# Side-chain changes in a minibinder for a C_GCAxxG_C_C family protein

The target is a C_GCAxxG_C_C family protein from a Bacteroidota bacterium, possibly a single domain of it: MKSCIERRKFLSCAARAAIAAGLAPLMGCGRNNEAVPSTSPPASGGDERMAFKEKLEEMRAMPRDLVEKLLQQKASSYMQRAHHCAQSSFLALRDLFGLPGKEIVKALTPMPGIADTGSTCGALSGSLLILGMVYGRDEHELADWEAYQESLKPSRALCAAFKESYGSLDCHRVQEDTFGRCYRLTDPAELAQFQKDGATEGCTAVVSRAISLAASIILDDPNL

The starting design is a 63-residue minibinder: MKKEDLEEIVELLDEAQDIFLKEARKAGSKELLRKVVNTFYEAYSIHDALYQIVEEEEEEEEE

Co-folded model of the target and the binder:
């Protein structure tokens, strides 16, 4: 059998062919039957906003315990591959909600503990960037102060719930809660000990909690 | 097995799960949705375990 690349191309081609052809009589109204997502007048990034609206509808229709399992699956997978709480939390939520932002993944590189200084937890930072993409102010709205202030409400709710779970937003305190100590990760010996103490598993739990909280905020918001 | 193979496998798992979730939703079956999520959860768990093994082997080779 040919490589997985050819199998993936086959699946992708088959999906696109079905959409492009519009062959089924039931799908004859598909391009014109745009119930919720396509009737929205997006300001910019129309494809991206439609993808988000579709995924949001899908996730809202799914039993919440299954959405939690999908989030846990993504947290574990990304953490095992990336060993990076900010990128993993962002990517898990991005995938769940069909959001864009490939360029944002690179920009998140320094965010765990704010460059390992022990400050803001990366699981929180990655999740906050997702809330920024959902609720935030675009570059053409920079003069809209009210939009900025309204956009902070979901992010403050996430921060409050995260703080309730861990007692702090800071990586050092979250580490103390999770591992019974904090680590100076800029010290190679401390980093090695962190890894030996189960950093990936422990921080995966933190990522899972952060993305669960952020997803609940999005899923429960009647204004989305 | 190499990390690149496991990265390709996770992409295939992502695509397959999305397709099955879409079809389960079309069928209106919550039982089928649950079956898809639970089945793929185990598949991802296997993938993650294999990824850890490959990473440990590569770290030993670099030492």
């Amino acid at each position: 059998m040919k490589s997985c690349i050819e199998r993936r191309k086959f699946l992708s081609c088959a999906a696109r062919a079905a959409i492009a052809a519009g062959l089924a009589p039931l799908m004859g109204c598909g391009r014109n039957n745009e119930a919720v997502p396509s009737t929205s007048p997006p300001a910019s990034g129309g494809d991206e906003r439609m993808a988000f609206k579709e995924k949001l509808e899908e996730m809202r229709a799914m039993p919440r315990d299954l959405v939690e399992k999908l989030l846990q699956q993504k947290a574990s997978s990304y953490m095992q591959r990336a060993h990076h709480c900010a990128q993993s939390s962002f990517l898990a939520l991005r995938d769940l909600f069909g959001l864009p932002g490939k360029e944002i993944v690179k920009a998140l590189t320094p965010m765990p503990g704010i460059a390992d200084t022990g400050s803001t937890c990366g699981a929180l930072s990655g999740s906050l960037l997702i809330l920024g993409m959902v609720y935030g102010r675009d570059e053409h709205e920079l003069a809209d102060w009210e939009a900025y202030q309204e956009s902070l409400k979901p992010s403050r709710a996430l921060c409050a719930a995260f703080k309730e779970s861990y007692g702090s937003l800071d990586c050092h305190r979250v580490q103390e809660d999770t591992f019974g100590r904090c680590y100076r990760l800029t010290d190679p010996a401390e980093l090695a000990q962190f890894q030996k103490d189960g950093a990936t598993e422990g921080c995966t739990a933190v990522v899972s909690r952060a993305i669960s909280l952020a997803a609940s905020i999005i899923l429960d918001d009647p204004n989305l | 097995m190499k990390k690149e193979d496991l990265e390709e496998i996770v992409e295939l798992l992502d695509e397959a799960q999305d397709i099955f979730l879409k079809e389960a939703r079309k069928a209106g079956s919550k039982e089928l949705l649950r079956k898809v999520v639970n089945t793929f959860y185990e598949a991802y768990s296997i993938h993650d375990a294999l990824y850890q093994i490959v990473e440990e082997e590569e770290e030993e080779e670099e030492e």

The site is mostly helical. It centres on the target stretch from Glu58 to His83, with Glu201 nearby, and mixes charged and polar side chains with the hydrophobic Leu66 and Leu70. The binder meets it with two helices. Helix 1 supplies salt bridges, while helix 2 runs along the site from binder Arg34 to Glu55.

All structures and binding outcomes here are computed predictions, not laboratory measurements. Each mutant is made from, and compared with, the current lead, meaning the best design so far.

## 1. Lys30 to Glu and Gln52 to Lys

With Lys30 to Glu and Gln52 to Lys, both in helix 2, the predicted interaction is reinforced. Glu30 rests against target Pro63, which Lys30 only grazed. Gln52 brushed target Gln80, whereas Lys52 lies against it and forms a salt bridge with target Glu201. The binder also repositions. The new charge pair may help, but neither change can be credited alone. This mutant becomes the current lead.

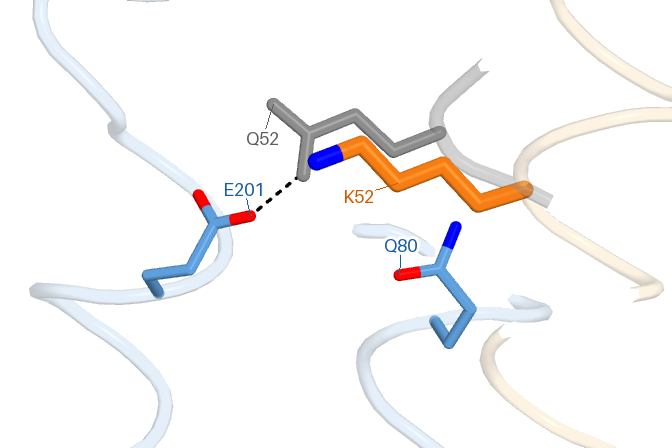
Gln52 to Lys near target Gln80 and Glu201, with the old side chain gray, the new one orange and target residues blue. Dashes in these pictures mark polar contacts in a single prediction; the description keeps to bonds found in a majority of the models.

## 2. Glu15 to Ser

Under Glu15 to Ser, predicted affinity holds steady. Neither side chain keeps a lasting contact with the target from this helix 1 position, which probably explains the indifference, even though the binder moves. Glu15 stays.

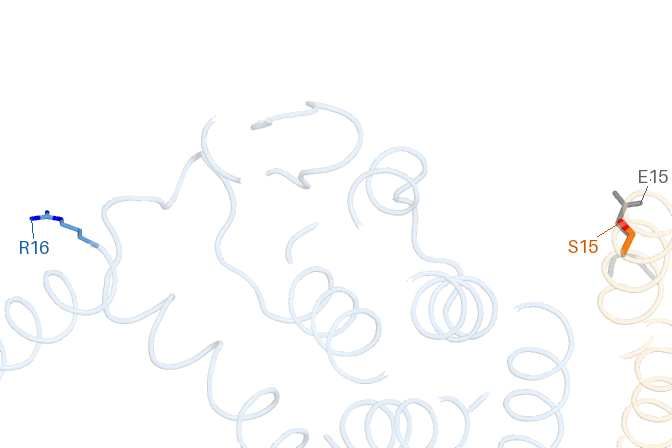
Glu15 to Ser, with target Arg16.

## 3. Arg34 to Leu

Per the model, Arg34 to Leu probably impairs recognition of the target severely. From helix 2, arginine forms a salt bridge with target Asp65 and leans on target Leu66, using both its charged tip and its aliphatic stem. Leucine cannot pair with the acid and scarcely reaches Leu66, and the binder shifts. Length and charge both plausibly matter, and Arg34 is kept.

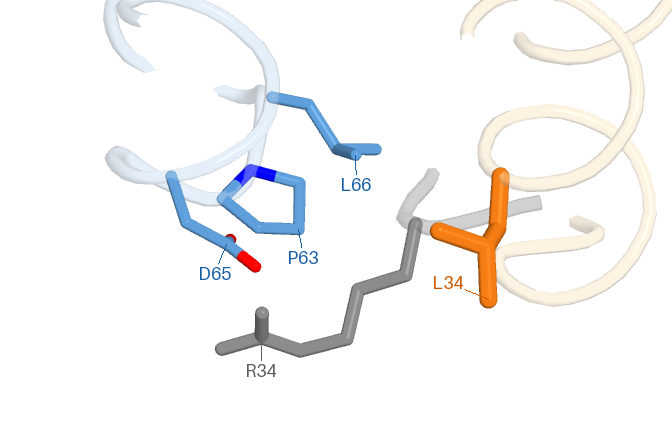
Arg34 to Leu, with target Pro63, Asp65 and Leu66.

## 4. Asp48 to Asn

Asp48 to Asn is likely beneficial for binding, according to the prediction. In helix 2, aspartate hydrogen-bonds to target Ser76 and contacts target Ser77 and Gln80. Asparagine retains only the Gln80 contact, so the contacts do not explain the gain. Perhaps a neutral amide is cheaper to shield from water than a carboxylate with no positive partner. This mutant is now the current lead.

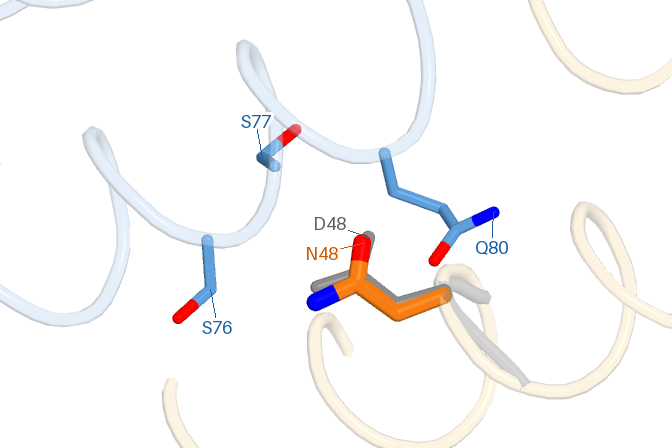
Asp48 to Asn, with target Ser76, Ser77 and Gln80 and the old binder overlaid on the new pose.

## 5. Gln17 to Trp

Comparing Gln17 to Trp with the current lead, the predicted advantage goes to the lead by a wide margin. Glutamine, in helix 1, hydrogen-bonds to target Gln73. Tryptophan gives up that bond and settles against target Leu70. The binder moves, and its Glu15 gains a salt bridge with target Arg8. The new contacts apparently cannot make up for replacing a slim polar partner with a bulky ring.

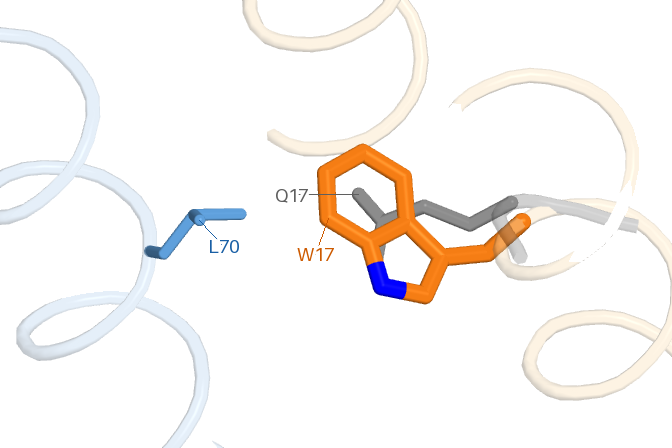
Gln17 to Trp, with target Leu70 and the old binder overlaid on the new pose.

## 6. Tyr44 to Leu

In the model, Tyr44 to Leu seems to disfavor complex formation. The helix 2 tyrosine covers target Gln73 and Ser77, while leucine reaches only Gln73. Elsewhere, binder Asn48 gains a hydrogen bond to the backbone of target Ser76, and binder Asp14 approaches the similarly charged target Asp95. Leucine may suit this polar patch poorly, but one substitution cannot establish the cause. Tyr44 remains.

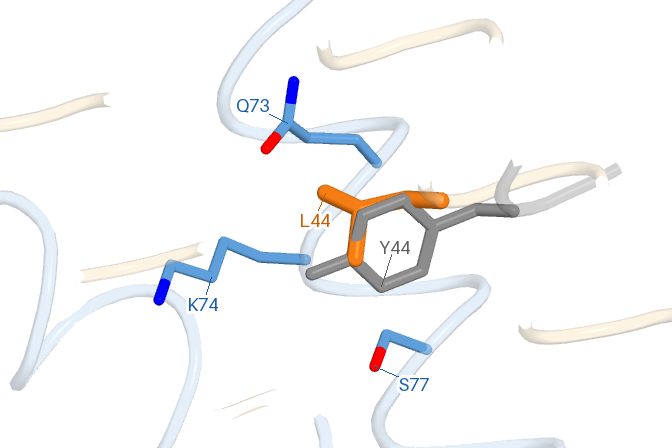
Tyr44 to Leu, with target Gln73, Lys74 and Ser77.

## 7. Glu15 to Gln

With Glu15 to Gln, the predicted interaction is undisturbed. The amide, like the acid, finds no stable partner on the target. Binder Asp14 again nears target Asp95, here at no evident cost, so that approach alone is a weak explanation for the previous mutant's loss. The current lead stands.

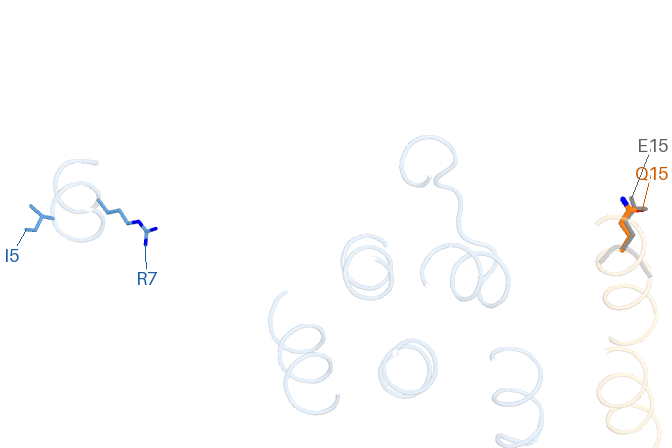
Glu15 to Gln, with target Ile5 and Arg7.

## 8. Phe40 to Leu and Tyr41 to Asp

Under Phe40 to Leu and Tyr41 to Asp, predicted affinity goes down. These helix 2 neighbours play different parts. Position 40 only skims target Gln73, before and after. Tyr41 spans target Lys69 and Gln73, whereas Asp41 touches only Lys69 and forms no salt bridge with it. Losing the tyrosine's broad surface is a plausible cause, although the changes are not separated. Neither is adopted.

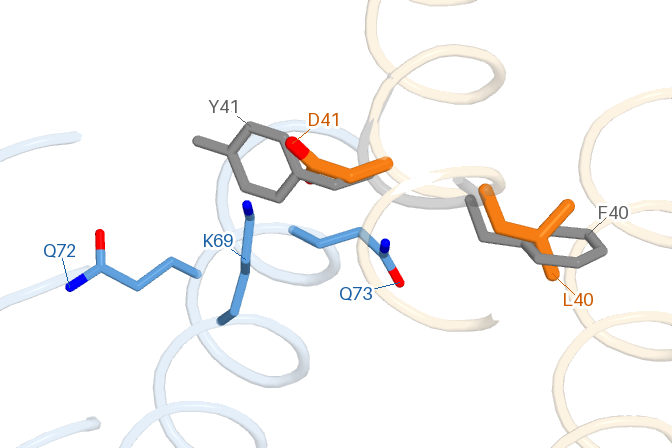
Phe40 to Leu and Tyr41 to Asp, with target Lys69, Gln72 and Gln73.

## 9. Val10 to Gly and Gln17 to Met

The model suggests that Val10 to Gly with Gln17 to Met greatly impairs recognition. Glycine removes the valine's contact with target Arg81 and may also loosen helix 1. Methionine, like tryptophan, trades the hydrogen bond to target Gln73 for contact with target Leu70. Binder Asp14, between the two changes, loses its salt bridge with target Lys74. Either change could be responsible, and both are dropped.

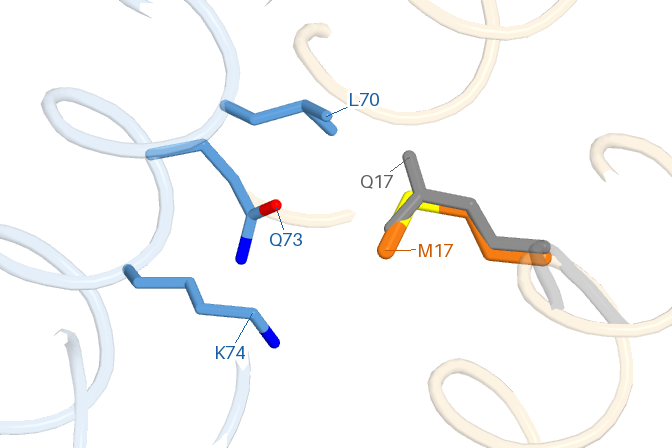
Gln17 to Met, with target Leu70, Gln73 and Lys74.

## 10. Gln17 to Tyr and Asn38 to Glu

Gln17 to Tyr with Asn38 to Glu is predicted to be highly detrimental to binding. Tyr17 also abandons target Gln73 for target Leu70, while binder Val37 loses its own contact with that leucine. In helix 2, Glu38 replaces asparagine's hydrogen bond to target Lys69 with a salt bridge, and binder Asn48 bonds to the backbone of target Ser76. The effect of Glu38 is not isolated, but the recurring pattern points to the lost Gln17 hydrogen bond. The current lead is retained.

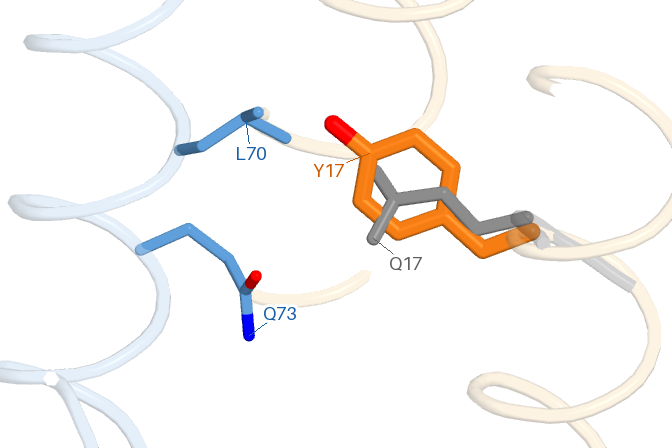
Gln17 to Tyr, with target Leu70 and Gln73 and the old binder overlaid on the new pose.

## 11. Arg34 to His and Lys52 to Leu

Set against Arg34 to His with Lys52 to Leu, the current lead has the advantage in predicted binding. Histidine keeps contact with target Leu66 but loses the salt bridge to target Asp65. Leu52 gives up the salt bridge to target Glu201 and only brushes target Gln80, and the binder reseats. Given mutant 3, the missing arginine could account for the decline, although leucine may contribute.

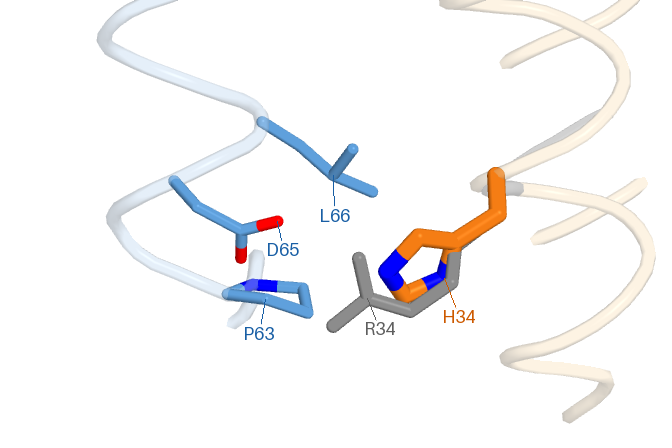
Arg34 to His, with target Pro63, Asp65 and Leu66 and the old binder overlaid on the new pose.

## 12. Glu15 to Arg

Glu15 to Arg seems to leave modelled complex formation unaffected. Even with its charge reversed, this position has no persistent contact with the target. Serine, glutamine and arginine all behave alike, suggesting that it lies outside the working interface. Glu15 is kept.

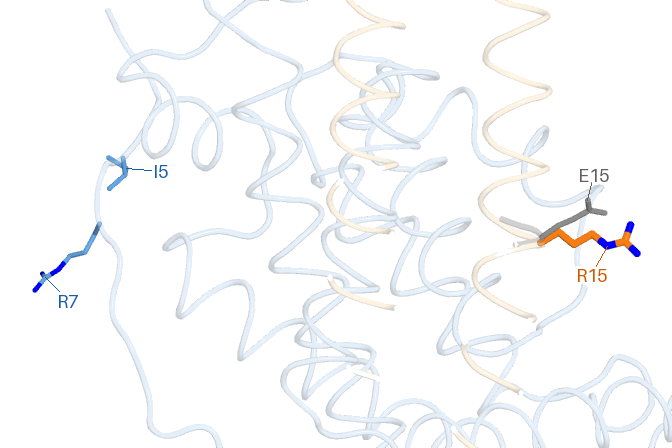
Glu15 to Arg, with target Ile5 and Arg7.

## 13. Tyr44 to Asn

After Tyr44 to Asn, the computed interaction is essentially undisturbed. Like leucine, asparagine loses target Ser77 and still touches target Gln73, but it also hydrogen-bonds to that glutamine. Binder Asn48 bonds to target Ser76, and binder Asp14 nears target Asp95. The polar contacts may offset the missing ring, so Ser77 contact looks dispensable. The current lead is unchanged.

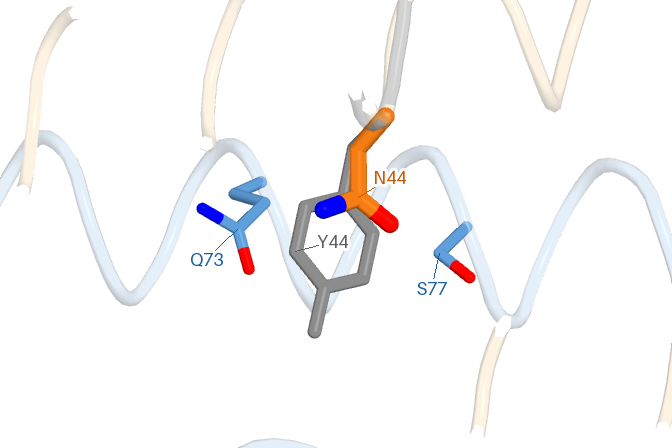
Tyr44 to Asn, with target Gln73 and Ser77 and the old binder overlaid on the new pose.

## 14. Thr39 to Val

Under Thr39 to Val, expected affinity stays level. This swaps a hydroxyl for a methyl group at a helix 2 position that does not engage the target in either form. The salt bridge between binder Arg25 and target Glu58 disappears without apparent penalty, hinting that it contributes little. Thr39 stays.

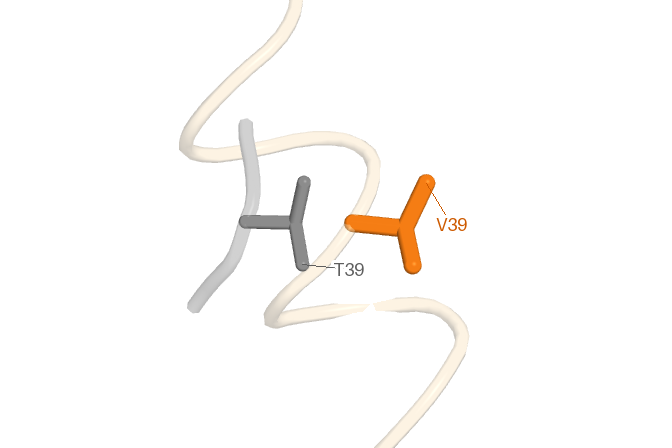
Thr39 to Val, with no target residue near enough to draw.

## 15. Leu21 to Ile

Per the model, Leu21 to Ile probably leaves recognition intact. Both isomers rest against target Leu70 from helix 1, preserving a hydrophobic pairing. Binder Arg25 and Lys52 lose their salt bridges to target Glu58 and Glu201, respectively, and binder Asp14 nears target Asp95. The tie suggests that neither outlying bridge is essential. Leu21 is retained.

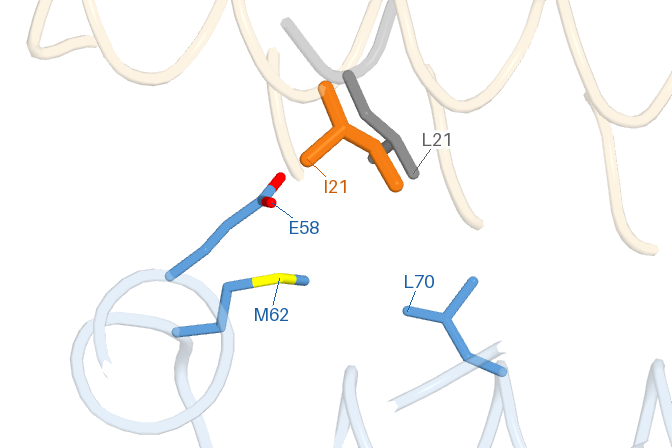
Leu21 to Ile, with target Glu58, Met62 and Leu70.

## 16. Arg25 to Tyr and Tyr44 to Val

Arg25 to Tyr with Tyr44 to Val is likely neutral for predicted binding. In helix 1, Tyr25 cannot form arginine's salt bridge with target Glu58, but lies against both Glu58 and target Ala61. Val44 keeps target Gln73 and loses target Ser77. As in mutant 13, binder Asn48 bonds to target Ser76 and binder Asp14 nears target Asp95. The contacts do not clearly explain why valine passes where leucine does not, and the paired changes might offset each other. Neither is carried forward.

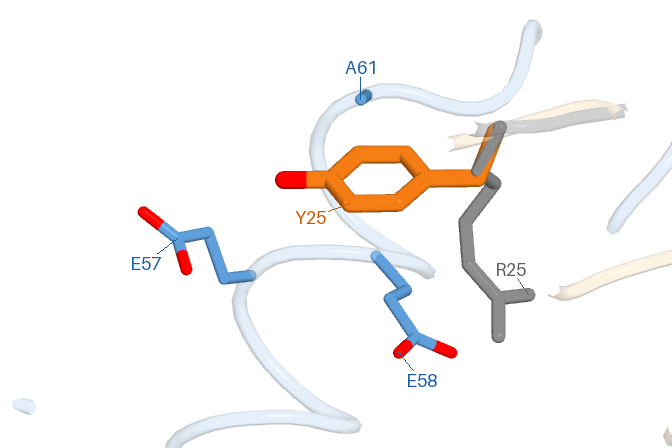
Arg25 to Tyr, with target Glu57, Glu58 and Ala61 and the old binder overlaid on the new pose.

## 17. Arg34 to Phe

Between Arg34 to Phe and the current lead, the prediction strongly favors the lead. The ring contacts target Pro63 as well as Leu66, but the salt bridge with target Asp65 is gone. Binder Asp14 also nears target Asp95. Every replacement for Arg34 loses this bridge and does worse, suggesting that hydrophobic contact cannot stand in for the charge pair.

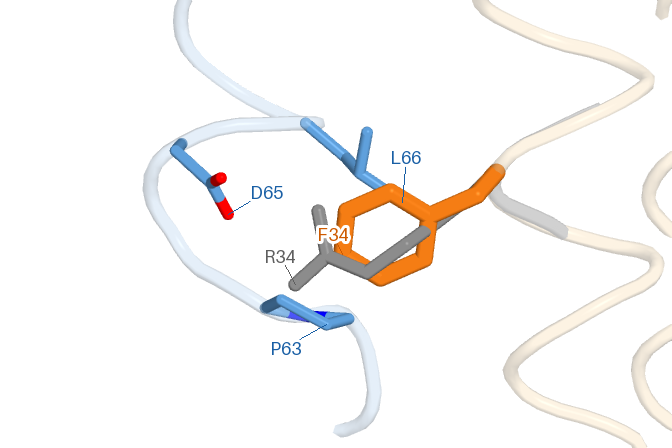
Arg34 to Phe, with target Pro63, Asp65 and Leu66 and the old binder overlaid on the new pose.

## 18. Glu55 to His

Glu55 to His appears to disfavor the modelled complex. Late in helix 2, glutamate hydrogen-bonds to target Gln80 and His83 and lies against the latter. Histidine makes neither bond and has only glancing contact with His83. A flexible carboxylate probably bridges these partners more easily than a shorter, stiffer side chain. Glu55 is kept.

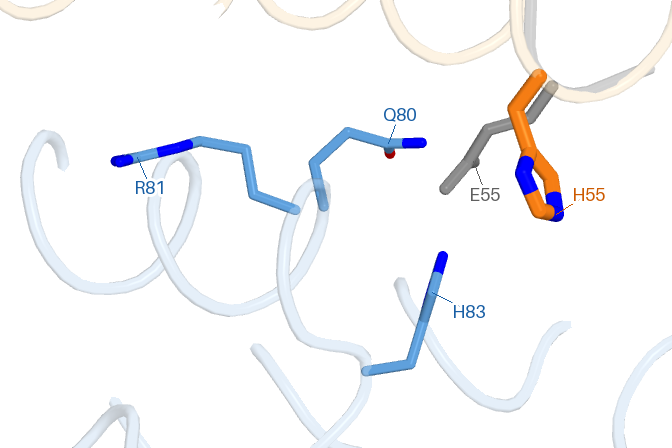
Glu55 to His, with target Gln80, Arg81 and His83.

## The resulting design

The best design overall is mutant 4, carrying Lys30 to Glu, Gln52 to Lys and Asp48 to Asn. It is predicted to bind far better than the start, with a confidently modelled interface.

Its sequence is: MKKEDLEEIVELLDEAQDIFLKEARKAGSEELLRKVVNTFYEAYSIHNALYKIVEEEEEEEEE

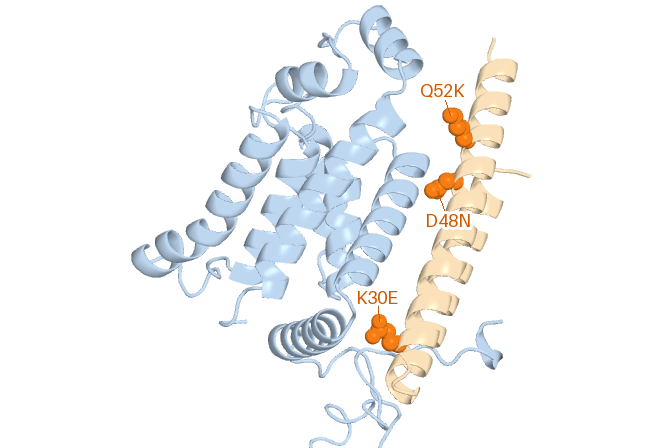
The final complex, with the target pale blue, the binder pale orange and side chains that differ from the start as orange spheres.

## What this target wants

The predictions most clearly favor well-placed polar partners: binder Arg34 for target Asp65, binder Gln17 for target Gln73, and binder Glu55 for target Gln80 and His83. They disfavor hydrophobic or aromatic replacements at 17 and 34, even those that add contact, and histidine at 55.

At binder position 48, they prefer neutral asparagine to aspartate. Glu30 and Lys52 are favored as a pair. Val10 against target Arg81 and Tyr41 across target Lys69 and Gln73 look worth keeping, although each is replaced only alongside another change.

The modelled interface also uses binder Glu7 and Asp14 to pair with target Arg81 and Lys74, Val37 against the target's leucines, Asn38 at target Lys69, and Tyr51 against target Gln80 and Arg81. Their individual importance is untested.

The predictions leave more freedom elsewhere on the binder. Position 21 accepts leucine or isoleucine, and position 44 accepts tyrosine or asparagine but fares worse with leucine. The Arg25 salt bridge appears optional, and the changes tried at positions 15 and 39 make little difference.